Q: A phenylalanine, with a second right beside it, sits on a loop of the target, a phage tail protein. A helical minibinder of 66 residues is designed against this patch.

The target sequence is: MTPASYVRSILVNKISQLPNLSAEHIHAFFVGNDLTNTDPILVITELPDYSQDYGNSRPVSVKKQVQIEFYYPKDYQEDMSAIEQAVKDLLLANDLYCNSDAGHVLTPDTQNIENTLKFIYTKEEI

The starting binder is: DFAEVMKLLRELSPEELEEFAEYVRDFLEINGGKFKNDEDAIENLMRIIRYAHPVIMRQREARARQ

Here is the predicted structure of the unmutated complex.
């Protein structure tokens, strides 16, 4: 399973533990046809590998890195930090560690609030 | 455009083609029931291929540098 799809599956399988999020607005790779103006949109994408461990000239484990971009509707009134903390807590319970939190910024094009979190996890390569 | 896809795939090793197949499989598992028509499905498949190609090329480059 690809890293972005793997992380998406963790969130979707436990969607009831994530406040204000729904599976139809959590995307891997890129946003398809999502026209919501009321719900947060999450986009999970892959970053270059964080590190690799080698055996016999082949990686035996790899530190995968993903980012999750949160796009909140304009004038969003719910607690964005609580949403993001719930995502961090769920991923930590699955051994994915948050190593970056960019902070909330306003996008100039859509005037949505955005945040980007980055996570690392170990994937064994055989 | 199938010509573009065939060009990208023709340059890949068997290992790289397996990596590409994993992206397409995962994309279709997530989105396969959501396409409006055949044209929409083709457009979205082109998007996942364009997403995955640079990921595969980064892995090729990393292996070459070992």
């Amino acid at each position: 399973m690809t890293p972005a799809s793997y992380v998406r599956s963790i969130l979707v399988n436990k969607i009831s533990q994530l406040p204000n999020l729904s599976a139809e607005h959590i995307h891997a790779f890129f946003v398809g046809n999502d026209l919501t103006n009321t719900d947060p949109i999450l986009v999970i994408t892959e970053l270059p590998d964080y590190s690799q461990d080698y055996g016999n000239s082949r990686p035996v484990s790899v530190k995968k890195q993903v980012q999750i971009e949160f796009y909140y509707p304009k004038d969003y009134q719910e607690d964005m930090s609580a949403i993001e903390q719930a995502v961090k807590d769920l991923l930590l319970a699955n051994d994915l560690y948050c190593n970056s939190d960019a902070g909330h910024v306003l996008t100039p094009d859509t005037q949505n609030i955005e945040n980007t979190l980055k996570f690392i996890y170990t994937k064994e390569e055989i | 455009d199938f010509a573009e896809v065939m060009k990208l795939l023709r340059e890949l090793s068997p290992e790289e083609l397996e990596e590409f197949a994993e992206y397409v499989r995962d994309f279709l598992e997530i989105n396969g029931g959501k396409f409006k028509n055949d044209e929409d499905a083709i457009e979205n498949l082109m998007r996942i291929i364009r997403y995955a190609h640079p990921v595969i090329m980064r892995q090729r480059e990393a292996r070459a540098r070992q």

How does the binder sit at the outset?

A: The structures and every effect on binding described here are computer predictions, not measurements. The binder's second and third helices meet the target's paired rings, Phe29 and Phe30, through Tyr23, Phe27, Arg47, Ile48 and Tyr51. Binder Glu22 and Asp26 hydrogen-bond to the target's N-terminus, and Arg58 rests on target Pro48. All mutations are in the binder, and each mutant is compared with the incumbent, the best design so far.

Q: What does F27D/D40L/I48F/Y51W do?

A: Computed binding goes down sharply, and no reliable pose emerges. Phe27, Ile48 and Tyr51 all lay against target Phe29 and Phe30, while Asp40 only grazed target Asn33. Aspartate brings charge to an oily patch and the larger rings may crowd it, but these effects cannot be separated.

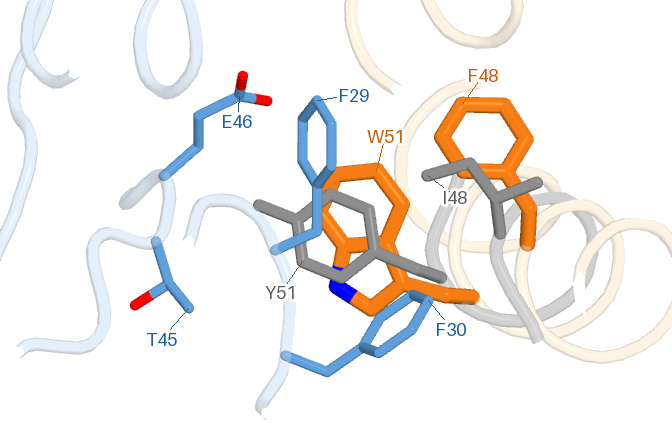
Y51W and I48F, overlaid on the earlier pose, near target Phe29, Phe30, Thr45 and Glu46, with old side chains gray, new ones orange and target residues blue. In every panel, a dashed line is a polar contact in that particular model; the text goes by what most predictions agree on, which may be fewer bonds.

Q: And F27Y/Y51Q?

A: It is a far poorer predicted binder, with no dependable placement. Tyr51 covered both target rings and Thr45, and hydrogen-bonded to the backbone of target Glu46. Glutamine can form hydrogen bonds but lacks that broad face, and tyrosine at 27 adds a hydroxyl that may be awkward to bury.

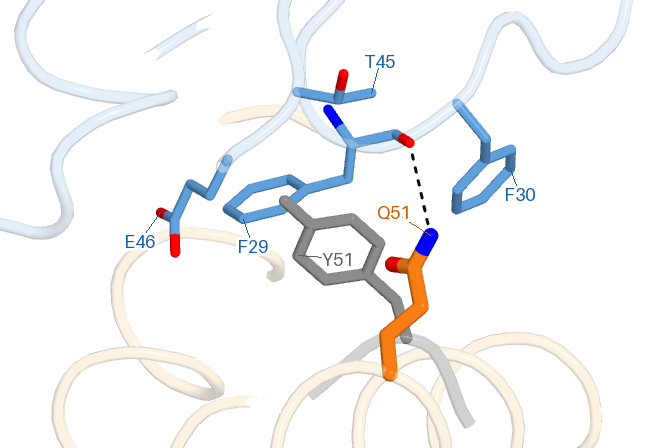
Y51Q beside target Phe29, Phe30, Thr45 and Glu46.

Q: How does K36S/Y51M fare?

A: It scores far below the incumbent. Met51 keeps target Phe29 but loses Phe30, Thr45 and the Glu46 hydrogen bond, while Ser36 gives up a faint touch on target Asn33. New packing by Ile30 on target Ser5 and Gln66 on target Tyr54 does not compensate. Hydrophobicity alone seems insufficient at 51.

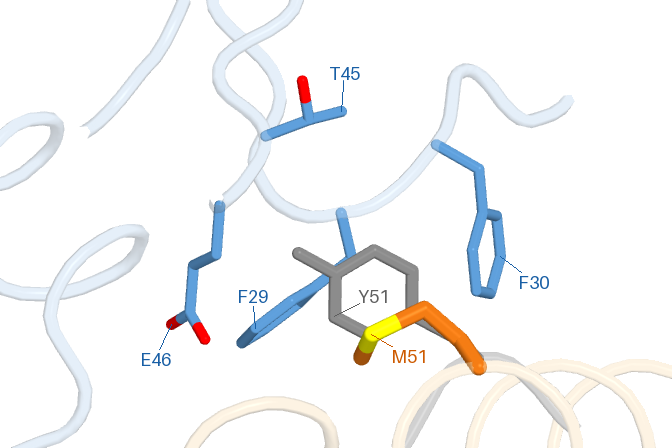
Y51M with target Phe29, Phe30, Thr45 and Glu46.

Q: What about F27Q/D40Y/R47H/Q59V?

A: It is predicted to impair binding severely, leaving the pose uncertain. Arg47 lay along target Phe30 and hydrogen-bonded to the Val31 backbone, a reach histidine probably cannot match. Gln27 also replaces a ring with a polar group, whereas positions 40 and 59 had only marginal contacts to lose.

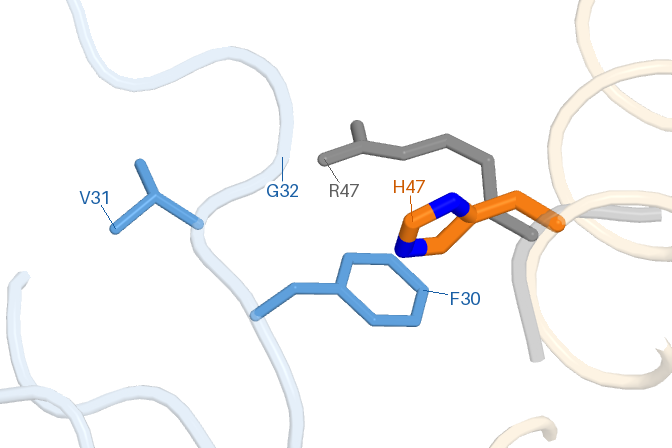
R47H, overlaid on the earlier pose, near target Phe30, Val31 and Gly32.

Q: Where does F27W/D38P/I48V/Q59N land?

A: It scores about level with the incumbent, which stays. Trp27 keeps target Phe29 and Val48 keeps target Phe30, where each old residue touched both. Neither Pro38 nor Asn59 holds a steady contact. A larger ring and a smaller branched side chain appear tolerable together, perhaps because both remain hydrophobic.

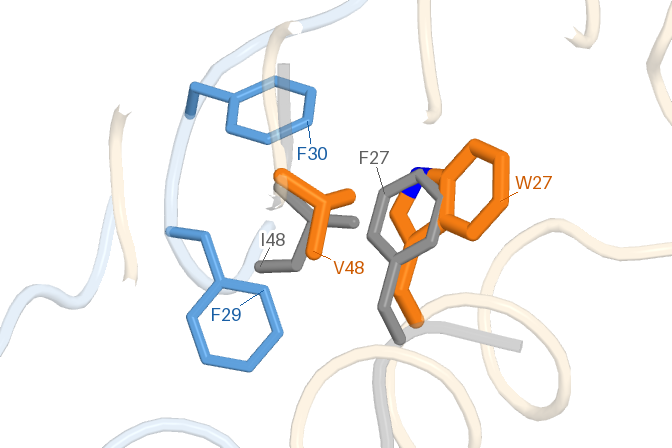
F27W and I48V against target Phe29 and Phe30.

Q: What happens with I30K/K36R/R47V/Q59E?

A: Computed binding drops steeply, and the binder has no settled position. Binder Ile30 packed against target Arg8, so lysine there could be repelled, as could Glu59 near target Asp49. Val47 cannot make arginine's side-chain hydrogen bond. K36R, at a lightly touching loop position, is the mildest change chemically.

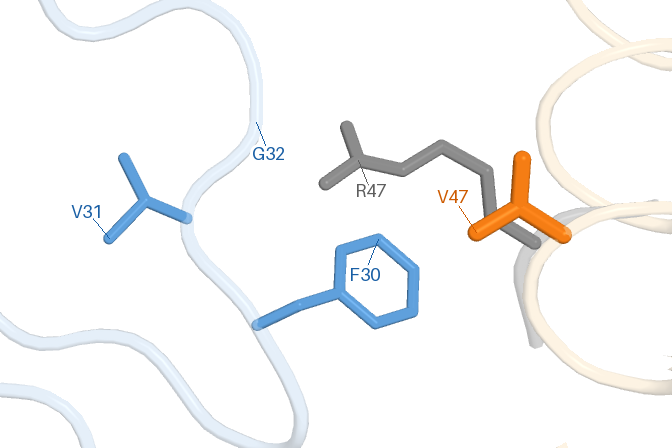
R47V, overlaid on the earlier pose, beside target Phe30, Val31 and Gly32.

Q: And E22M/Y23Q/D40T/Y51K?

A: This mutant is greatly inferior by the score, with no trustworthy pose. It removes both tyrosines that linked target Phe29 with Glu46, along with the carboxylate by which Glu22 bonded to the backbone of target Met1. Any of these losses could outweigh the peripheral change at 40.

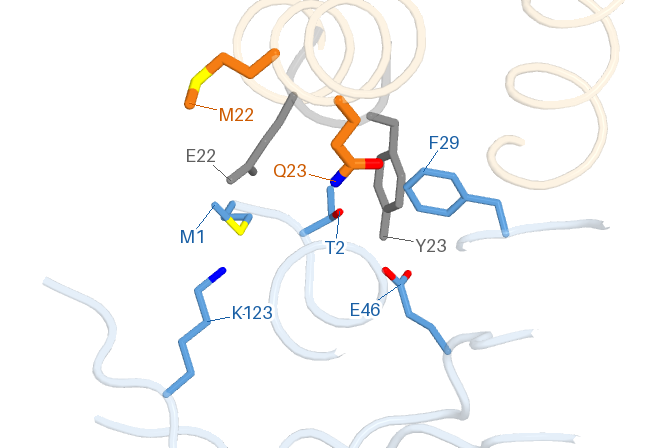
Y23Q and E22M, overlaid on the earlier pose, with target Met1, Thr2, Phe29, Glu46 and Lys123.

Q: What does Y23Q/Q59N give?

A: A much poorer predicted binder, whose placement is unresolved. Tyr23 packed against target Thr2, Phe29 and Glu46 and hydrogen-bonded to that glutamate. Since Q59N also appears in the mutant that scored level, losing tyrosine's ring and hydroxyl is the likelier cause.

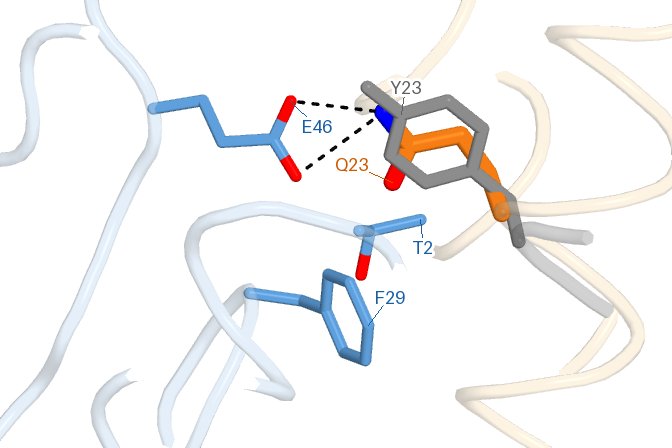
Y23Q near target Thr2, Phe29 and Glu46.

Q: How about N44Q/Q59N?

A: Computed binding goes up, and this becomes the incumbent. Asn44 only brushed target Phe30, while the longer Gln44 also brushes Gly32 and Asn33. Binder Asp40 gains a hydrogen bond to that asparagine, and Asn59 stays lightly against target Asp49. A better polar fit along the loop may explain the gain, though neither mutation is tested alone.

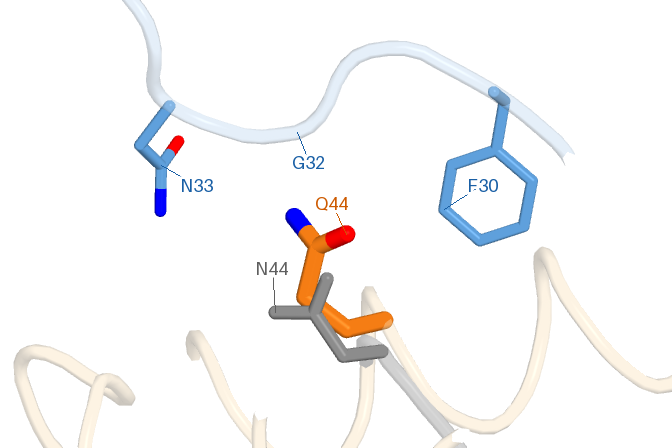
N44Q alongside target Phe30, Gly32 and Asn33.

Q: What comes of I48Y/Y51R?

A: It scores far below the new incumbent and yields no credible pose. Both positions packed on target Phe29 and Phe30. Tyrosine may be too bulky at 48, and arginine at 51, although opposite in charge to target Glu46, probably cannot reproduce the ring's fit.

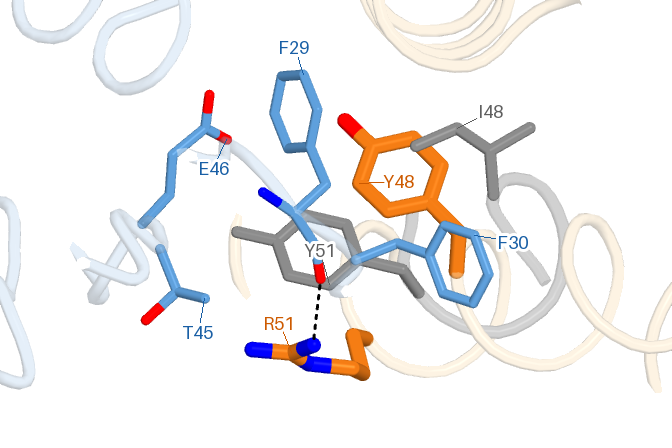
Y51R and I48Y by target Phe29, Phe30, Thr45 and Glu46.

Q: And F27L/I30Y/Q44F/I48E?

A: It is predicted to impair binding heavily, and its docking is uncertain. Glu48 puts a charge where isoleucine met the target's rings, and Leu27 removes an aromatic partner for them. Bulky rings also replace Ile30, beside target Arg8, and Gln44, beside target Asn33. No single culprit can be named.

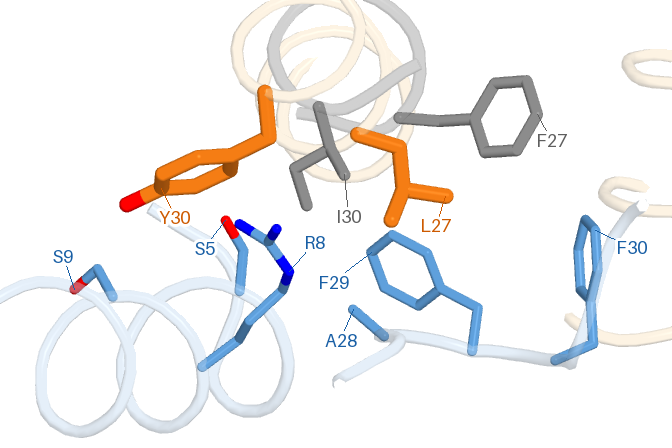
I30Y and F27L, overlaid on the earlier pose, with target Ser5, Arg8, Ser9, Ala28, Phe29 and Phe30.

Q: What is the result of Y51P/N59P?

A: Computed binding falls a long way, with no reliable pose. Proline cannot supply Tyr51's packing or its hydrogen bond to target Glu46. It also lacks the backbone NH that a helix uses, so two prolines may distort the third helix.

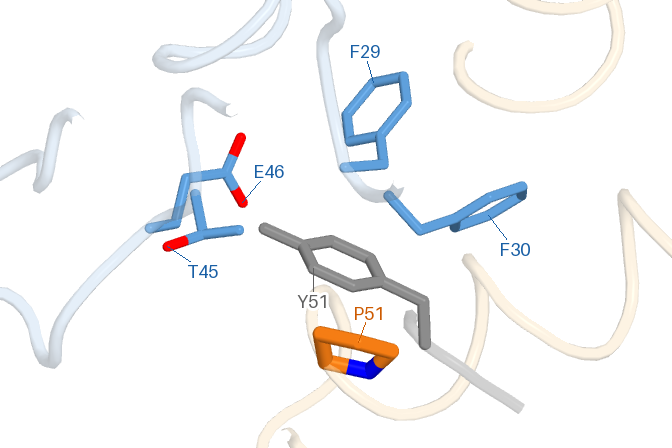
Y51P near target Phe29, Phe30, Thr45 and Glu46.

Q: How does I30T/R58Q compare?

A: It is inferior by the score. Packing by binder residue 30 on target Arg8, and by 58 on target Pro48, fades to glancing contact, and Asp40 loses its bond to target Asn33. Binder Lys34 no longer sits close to the like charge of Arg8, but looser packing seems to outweigh that relief.

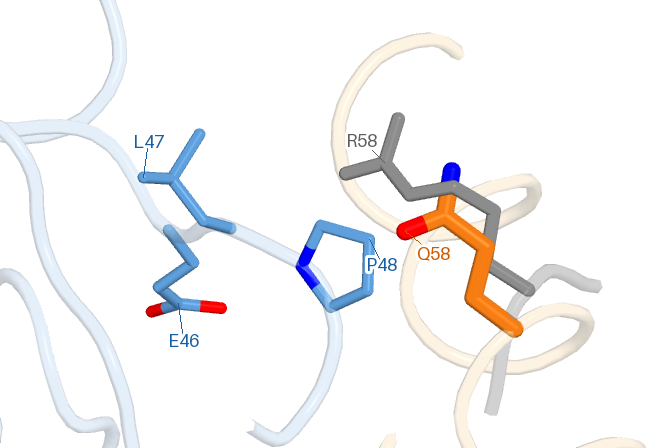
R58Q beside target Glu46, Leu47 and Pro48.

Q: What about R47I/I48L/Y51M/N59L?

A: It is a much poorer predicted binder. Ile47 still meets target Phe30, Leu48 meets both rings, and Gln44 now packs on Phe30. However, the hydrogen bonds to the target's Val31 and Glu46 backbones vanish, Met51 again holds only Phe29, and Leu59 leaves target Asp49. Oily contact apparently cannot replace those specific interactions.

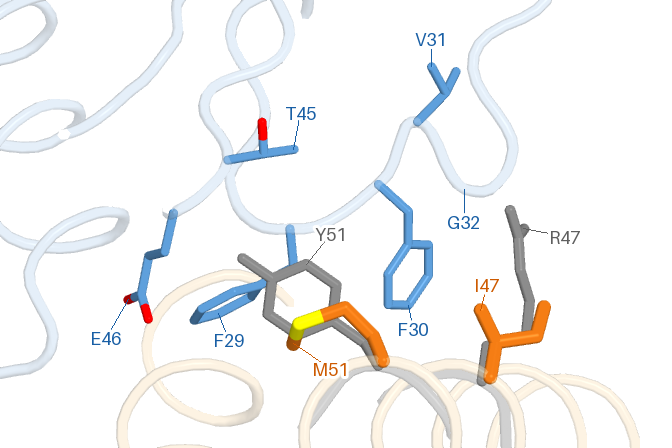
Y51M and R47I with target Phe29, Phe30, Val31, Gly32, Thr45 and Glu46.

Q: What does D1G/E4R/E18R/I48V do?

A: It scores above the incumbent and replaces it. Val48 keeps target Phe30 but lets go of Phe29. Gln44 and Gln66 gain hydrogen bonds to target Asn33 and Tyr54, respectively, while Glu22 releases target Met1 and Thr2. Positions 1, 4 and 18 make no steady target contact before or after. Their shift toward positive charge might suit this acidic target, but the contacts do not settle the cause.

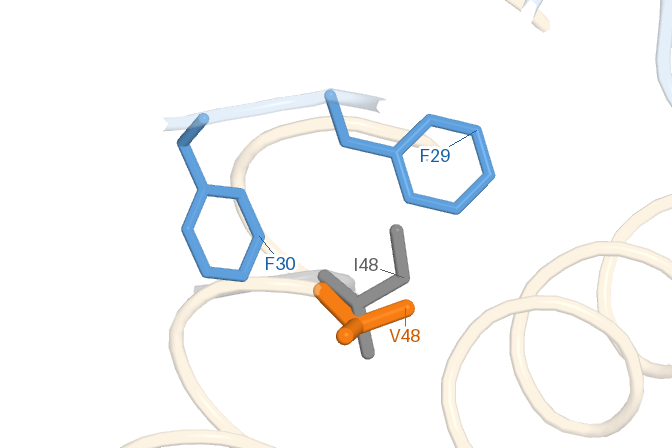
I48V against target Phe29 and Phe30.

Q: And E11Q/F20A/R58A/A62E?

A: It is predicted to improve binding, so all four mutations carry forward. Ala58 still packs on target Pro48, suggesting that arginine's length and charge are dispensable. Glu62 newly skims target Asp49 and Gln52, Tyr51 renews its packing on target Phe30, and Lys34 lies close to target Arg8 again. Positions 11 and 20 have no steady target contact, so any effect of theirs is probably indirect.

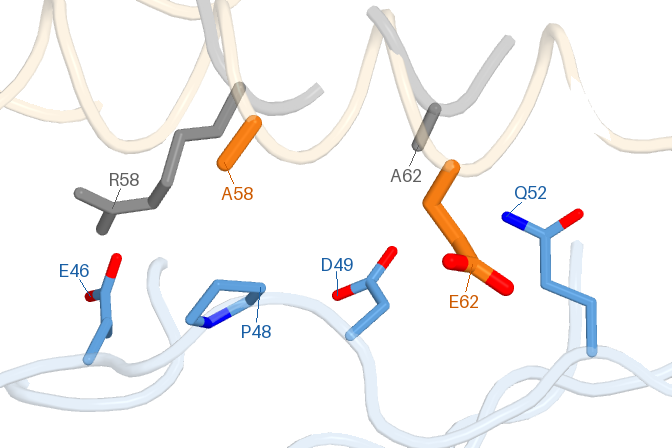
R58A and A62E near target Glu46, Pro48, Asp49 and Gln52.

Q: How does F27L/A58T turn out?

A: Computed binding goes down. Leu27 only grazes the two target rings that phenylalanine packed against, while Thr58 keeps target Pro48. Val48 picks up target Phe29 and Lys34 moves away from target Arg8, but Asp40 loses its bond to target Asn33. The missing ring at 27 is the more plausible cause.

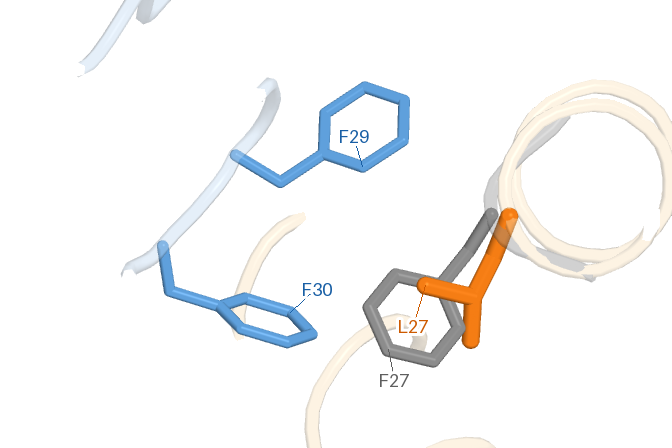
F27L beside target Phe29 and Phe30.

Q: What happens with Q44E/V48M?

A: It is far inferior by the score. Met48 reaches both target rings, Glu22 regains target Met1 and Thr2, and Ile30 packs on target Ser5. Yet Glu44 loses touch with target Gly32 and Asn33, and Asp40's bond to Asn33 breaks. A new negative charge one turn from Asp40 may disturb that edge, although the contacts do not fully explain so large a drop.

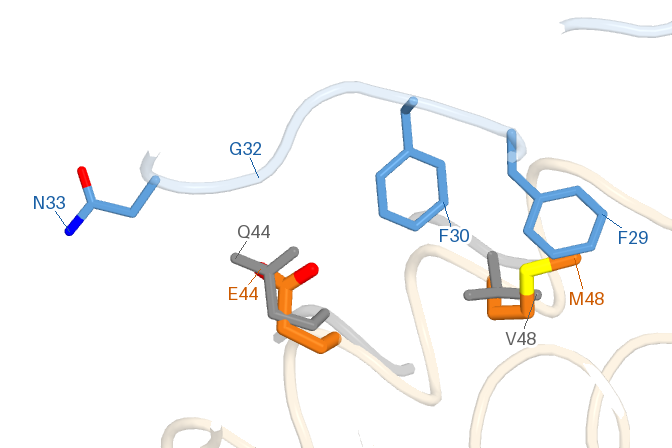
V48M and Q44E with target Phe29, Phe30, Gly32 and Asn33.

Q: Which design is best overall?

A: The one combining N44Q/Q59N, D1G/E4R/E18R/I48V and E11Q/F20A/R58A/A62E. It is a far better predicted binder than the start, with a confidently modelled interface.

Its sequence is: GFARVMKLLRQLSPEELREAAEYVRDFLEINGGKFKNDEDAIEQLMRVIRYAHPVIMANREERARQ

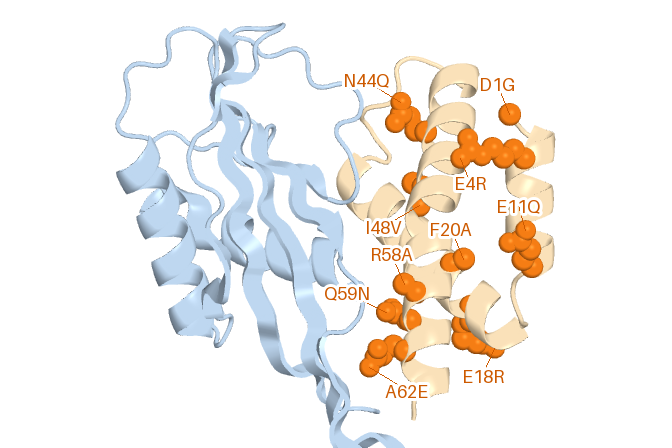
The final complex, with the target pale blue, the binder pale orange and side chains that differ from the start as orange spheres.

Q: What does this target want from a binder?

A: The predictions favor aromatic side chains around target Phe29 and Phe30. Binder Tyr23 and Tyr51 each combine ring packing with a hydrogen bond to target Glu46, and every mutant replacing either scores far lower. Position 27 suits phenylalanine, with tryptophan tolerated in one combination, and 48 suits a compact, branched valine or isoleucine. Arg47 is retained against target Phe30 and Ile30 against target Arg8, though neither is tested alone.

Around that core, the best design keeps Asp26, never varied, hydrogen-bonded to target Thr2. It has a neutral Gln44, with Asp40 bonded to target Asn33. Along the third helix, Val55 packs on target Glu46, a small Ala58 fits against Pro48, and Asn59 bonds to the Asp49 backbone.

The predictions argue against charged or strongly polar side chains at 27 and 48, bulky rings at 48, prolines within the third helix, and trading the hydrogen-bonding tyrosines for merely oily residues. Because the mutations come in groups, these preferences remain inferences.